Designing a minibinder against a NifX family protein

The target is a putative Fe-Mo cluster-binding NifX family protein from Bacteroidota, possibly just one domain of it. The site combines histidine- and glycine-rich loops with a hydrophobic patch on the adjoining helices.

Target sequence: MRKIAIPTEGGILSTHFGHCKHFTLIEVKNDSIGNEIVVEAPPHEPGLLPKWLAERGVTEIISGGIGQKAINLFKSNNIIIHAGAPNKPAIELVRDLIDKRLMTGTNACDH

Starting binder, 78 residues: QSAEEEMRRRFKSVEEMFEYFLDEGIDFVIERGVTDPEIALLYVEEYLSYAAKEVEEYYDNKEGIKEYVMEKIKRRLQ

In silico complex, binder last:
């Protein structure tokens, strides 16, 4: 089972990953979208966010552009990061990811 | 349009964007009651990384910027 977290404002990918007040969590089993829930983001503490998401069963994240420190933190918690995604509704991004058409653009990790 | 492109249009330069998110990061540190500058720096560095890739790149590559950020943190915590 995949559980994909998307930082959202009003159901749309947030332009401010560090500012988002909510995450939309979408379950995917055998390429079928299942349960969708919206949860409040945790406090900002060093290393907290990736651990907090992992504890909730998150396996992947779709985000906008973020820095390499953040990417490394997700990777060290066994979370696959899809950075550089466009500002689209969370459900559309997950469908694009499943269908292998999600454009994740350039990201800081590519050096 | 990507989140990065929207962020870039909001600010006239990477420096302006960096200062905006740096100030937000320090505000967050103060709100959380952190008083140790070294711990505060960890909070700010992680916040900058989550803010935008261009912000982290500026922080990582600008000569003297880490010292600048630490000094700003110390002044704000006083």

All structures and binding outcomes here come from computation, and none from measurement. Each design is compared with the reference, meaning the best design so far, which at first is the starting binder.

1. Next to the reference, the design with F21Y and Y43Q is predicted to bind worse. Binder Phe21, in helix 2, only grazes target His16, while Tyr43, in helix 3, lies against target His44, Glu45 and Pro46. The variant has no reliable pose. Glutamine may cover that loop less well than a ring, but either swap could be responsible.

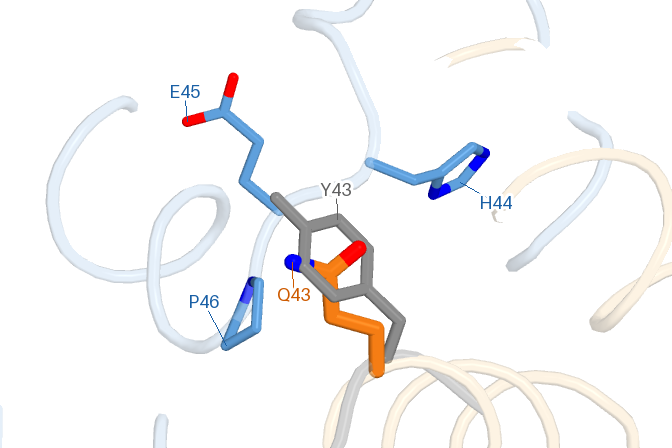
Y43Q laid onto the earlier pose near target His44, Glu45 and Pro46, with the old side chain gray, the new one orange and target residues blue. In every panel, a dashed line is a polar contact in that particular model; the description keeps to bonds found in a majority of the models.

2. S2M roughly matches the reference in predicted binding. Ser2, in the binder's N-terminal loop, skims target Ala85 and Pro86, and methionine rests on Pro86. However, binder Ser49 and Lys53 lose hydrogen bonds to the target backbone, which may cancel the gain. The swap is not kept.

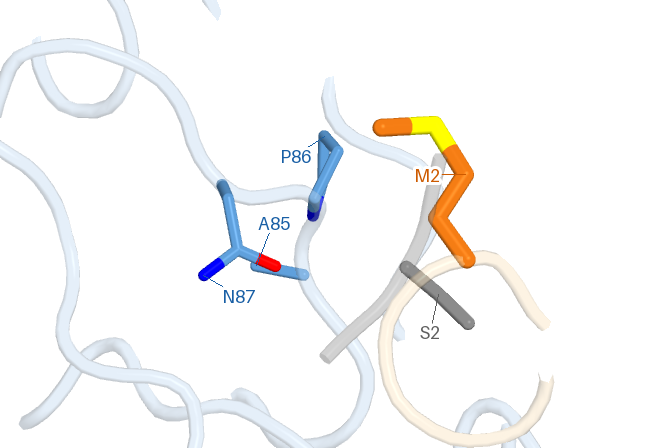
S2M beside target Ala85, Pro86 and Asn87.

3. Following E24K and R32M, predicted binding is sharply reduced. In the reference's helix 2, Glu24 hydrogen-bonds to target His19, and Arg32 touches target Pro43 and forms a salt bridge with target Glu45. Methionine cannot make that bridge, and lysine reverses the charge beside His19. No dependable pose emerges, and the two effects cannot be separated.

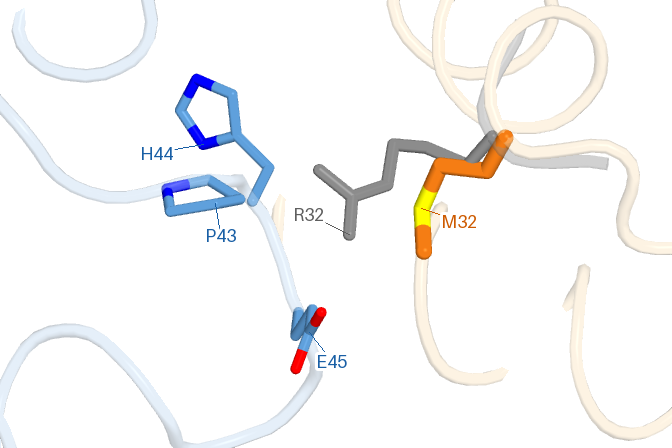
R32M laid onto the earlier pose near target Pro43, His44 and Glu45.

4. With E6P, the binder's predicted grip loosens. Glu6, in helix 1, hydrogen-bonds to target Asn87, whereas the variant cannot be placed with confidence. Proline has no backbone NH to donate and may distort the helix.

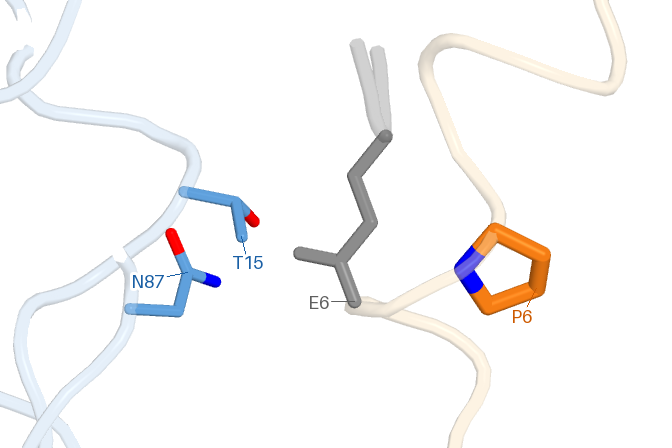
E6P laid onto the earlier pose near target Thr15 and Asn87.

5. In this model, A52Y appears to leave the binder worse at binding. Ala52 sits in the loop between binder helices 3 and 4, just brushing target Gly65, Ile66 and Gly67. The tyrosine variant's pose is uncertain, perhaps because there is little room so close to the target backbone.

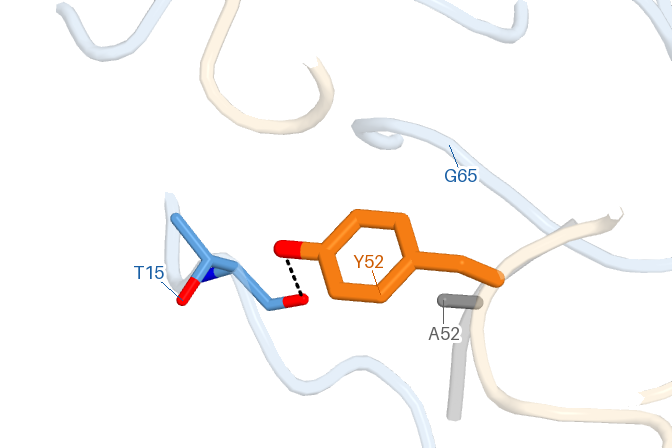
A52Y with target Thr15 and Gly65.

6. Under E6V and M7L, predicted binding is better, and this design becomes the reference. In helix 1, position 6 trades its hydrogen bond to target Asn87 for valine contact with target Thr15. Leu7 keeps the contact Met7 had with Thr15, though not with His16. Binder Lys53 also loses its contacts with target Thr106 and Asn107. Branched hydrophobic side chains plausibly suit the threonine's methyl group, but neither swap can be credited alone.

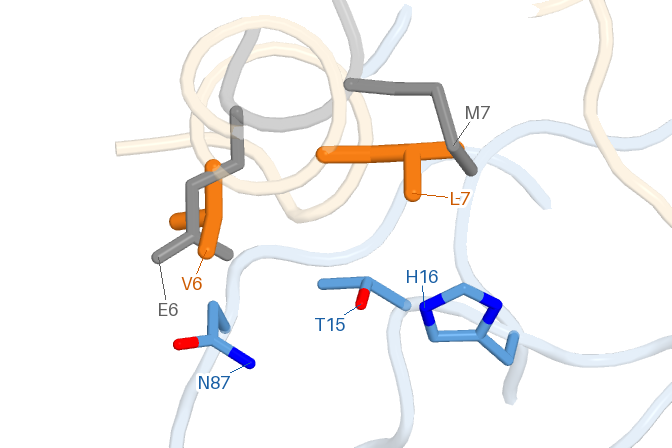
E6V and M7L near target Thr15, His16 and Asn87.

7. Compared with the new reference, F21Y alone is predicted to bind far worse. Binder Phe21 has only marginal contact with target His16, yet adding a hydroxyl leaves no trustworthy pose. The contacts don't explain this, although the hydroxyl might be buried without a partner. This swap may also have contributed to the result in design 1.

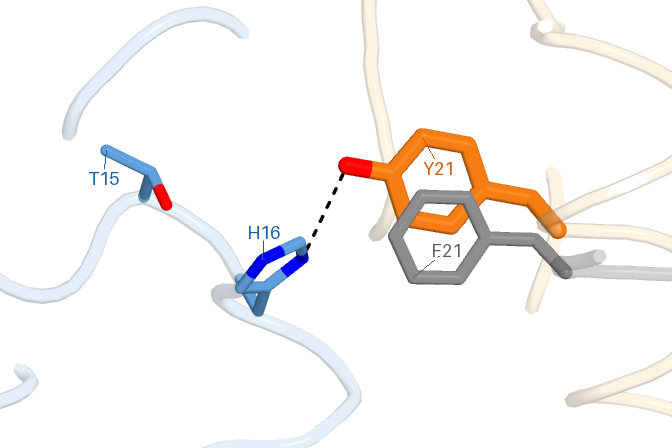
F21Y beside target Thr15 and His16.

8. Y43L underperforms the reference in the prediction. Leucine keeps contact with target Pro46 but gives up the His44 and Glu45 contacts that tyrosine made. Binder Tyr47 also leaves target Gly18, while Ser49 gains contact with target Ala70. Together with the glutamine in design 1, this suggests that a broad ring spans the loop best.

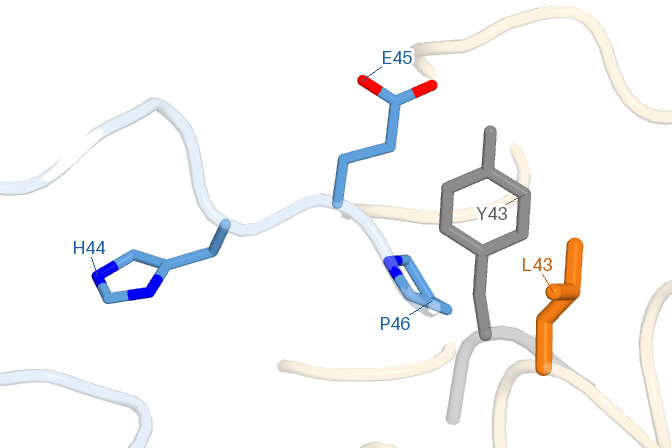
Y43L beside target His44, Glu45 and Pro46.

9. After K53D, predicted binding drops steeply. In the reference, Lys53 of helix 4 forms a backbone-to-backbone hydrogen bond with target Gly65, and the variant has no convincing pose. That bond needs no particular side chain, so the trouble may be aspartate itself, which holds a negative charge near the target's backbone carbonyls.

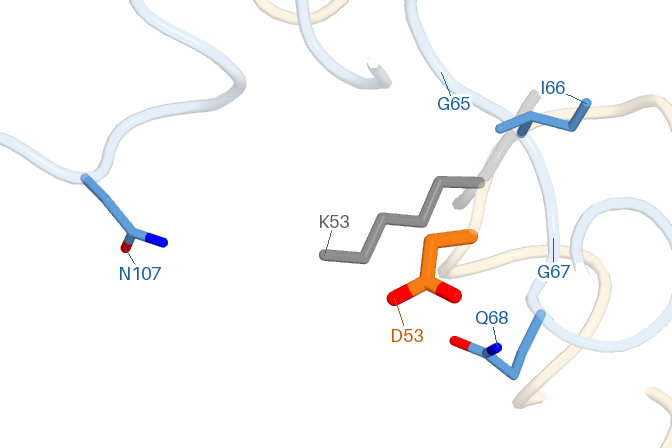
K53D near target Gly65, Ile66, Gly67, Gln68 and Asn107.

10. The modelled grip of the E46V design slackens. Glu46, in helix 3, lies against target Pro46 and Leu73 and hydrogen-bonds to the Gly47 backbone. Valine, shorter and nonpolar, retains only the proline contact. Binder Arg32 also loses its salt bridge with target Glu45, and Val6 leaves target Thr15. Glutamate's reach and its hydrogen bond probably both matter.

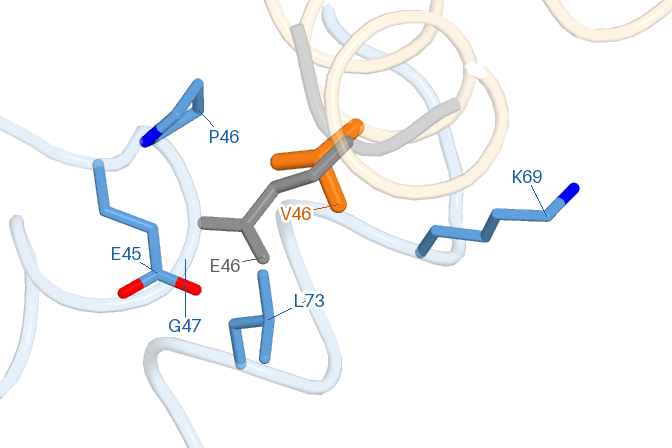
E46V among target Glu45, Pro46, Gly47, Lys69 and Leu73.

11. A52L appears, in the model, to make the binder much worse at binding. Alanine's light contact with target Gly65 through Gly67 gives way to an unreliable pose. Since aromatic tyrosine and aliphatic leucine both fare poorly here, size is the likely problem.

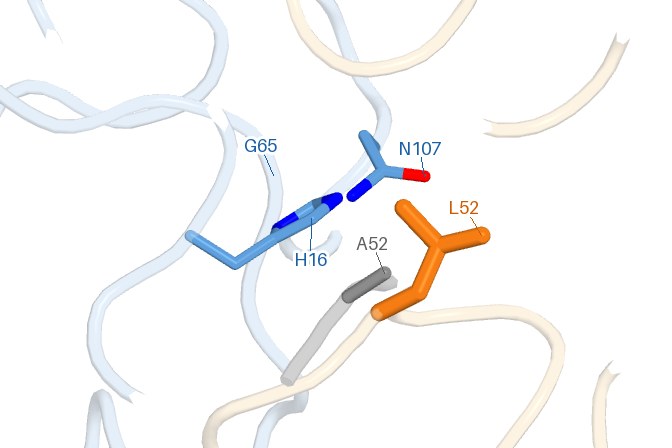
A52L with target His16, Gly65 and Asn107.

12. With F28M, predicted binding is far better, making this the new reference. In the outgoing reference, Phe28 of helix 2 only brushes target His19, whereas methionine settles against target His44. Binder Ala3 gains contact with target Leu13, and Arg10 loses a hydrogen bond to target His16. A flexible side chain may fit here more easily than a rigid ring. Phe28 also reached His44 in the starting design, so that contact alone may not explain the gain.

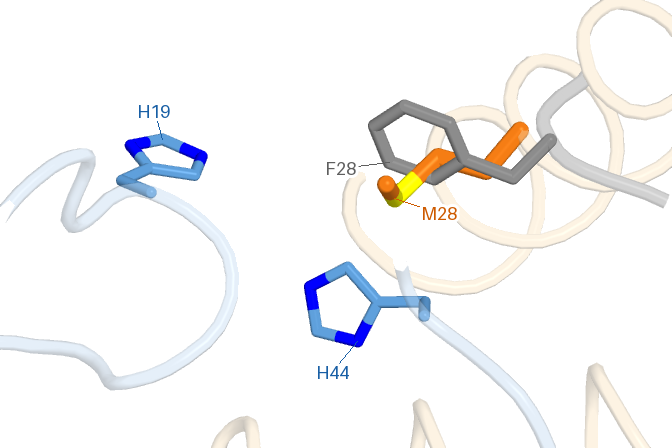
F28M with target His19 and His44.

13. Set against the reference, K53A is predicted to bind better, and it is carried forward. Binder Lys53 now only skims target Gly65, Ile66 and Gly67. Alanine does the same and also grazes Asn107, while binder Glu46 loses contact with target Lys69. These small shifts explain little. Considering the aspartate result too, a small, neutral, helix-favoring residue seems to suit this spot.

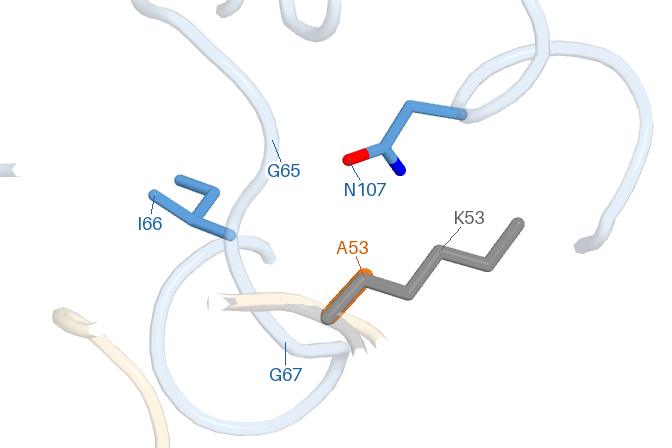
K53A near target Gly65, Ile66, Gly67 and Asn107.

14. The pair E24V and E45D ties with the reference in predicted binding. Binder Glu24 has only faint contact with target His16 and His19, and valine rests on His19. In binder helix 3, Asp45 forms a salt bridge with target Lys69, which the glutamate merely approached. Binder Tyr50 also gains contact with target Leu73. The extra contacts bring no clear net benefit, so neither swap is kept.

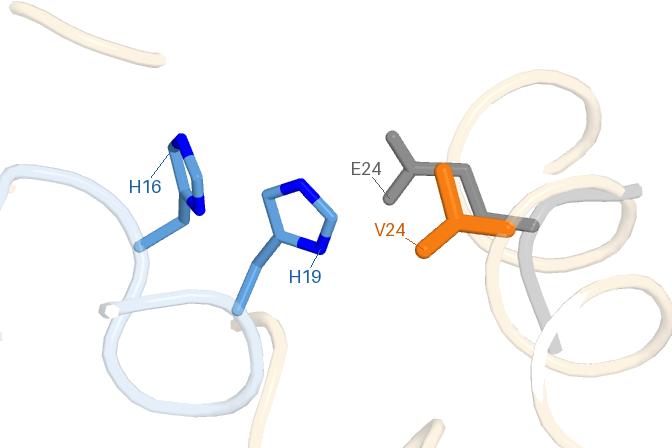
E24V beside target His16 and His19.

15. Following Y50S, predicted binding is greatly reduced. Tyr50, in helix 3, nestles among target Phe17, Leu49, Ala70 and Phe74. Serine is too small and polar to cover this hydrophobic patch, and the variant has no credible pose. The ring is probably a main anchor.

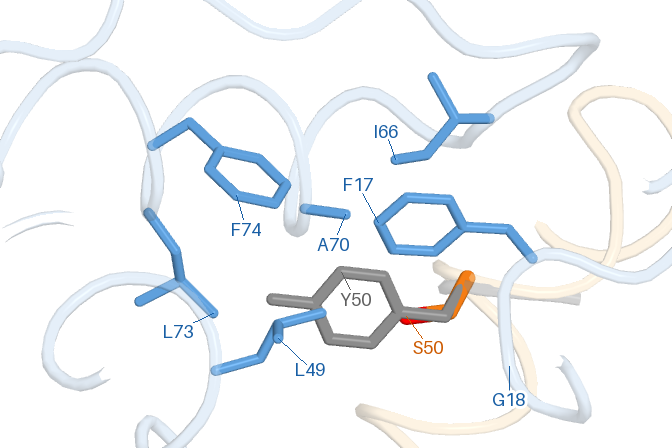
Y50S among target Phe17, Gly18, Leu49, Ile66, Ala70, Leu73 and Phe74.

16. The predicted hold of Y20D on the target weakens greatly. Neither tyrosine nor aspartate at this helix 2 position makes lasting contact with the target. Yet binder Ala3 loses its contacts with target Leu13 and Asn87 and its backbone hydrogen bond with Ala85, while Glu56 gains contact with target Gln68. The effect looks indirect: Tyr20 may support the fold that positions helix 1.

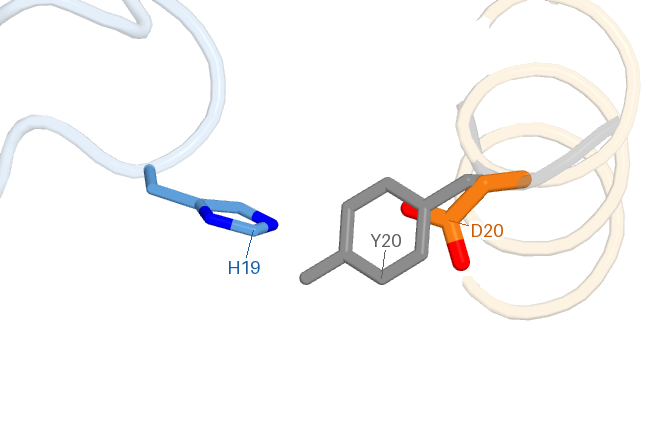
Y20D with target His19.

17. In this model, E24Y leaves the binder about as good at binding as the reference. Tyrosine lies against target His19, which Glu24 only grazes. Binder Phe21 and Tyr47 also gain contacts with His19, and Ser49 gains a hydrogen bond to the target's Gly67 backbone. As in design 14, more contact around His19 does not improve the prediction, and the swap is dropped.

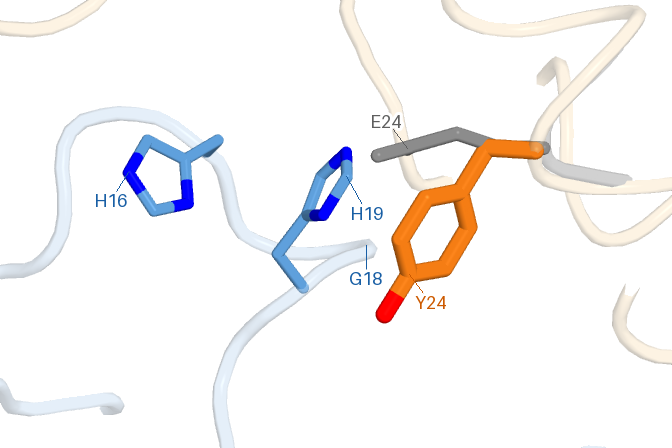
E24Y near target His16, Gly18 and His19.

The best design overall is design 13, carrying E6V, M7L, F28M and K53A. It is predicted to bind far better than the starting binder, with a confidently modelled interface.

Final sequence: QSAEEVLRRRFKSVEEMFEYFLDEGIDMVIERGVTDPEIALLYVEEYLSYAAAEVEEYYDNKEGIKEYVMEKIKRRLQ

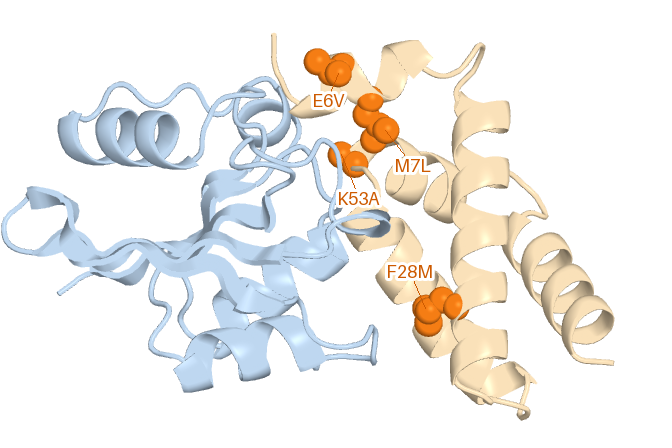
The final complex, with the target pale blue, the binder pale orange and side chains that differ from the start as orange spheres.

For this target, the predictions favor an interface built around binder helix 3. They favor an aromatic residue at 50 for the target's Phe17, Leu49, Ala70 and Phe74 patch, tyrosine at 43 across target His44 to Pro46, and glutamate at 46 reaching the Gly47 backbone. Methionine at 28 against target His44, branched hydrophobic residues at 6 and 7 against Thr15, and alanines at 52 and 53 beside the Gly65 loop complete the preferred set.

In the final model, binder Arg32 pairs with target Glu45, and Ala3, Tyr47, Ser49 and Glu56 hydrogen-bond to the target backbone, though none of these is tested alone. Positions 2 and 24 appear to allow some variation. The predictions argue against bulk at 52, aspartate at 20 or 53, tyrosine at 21, proline at 6, and smaller side chains at 43, 46 or 50.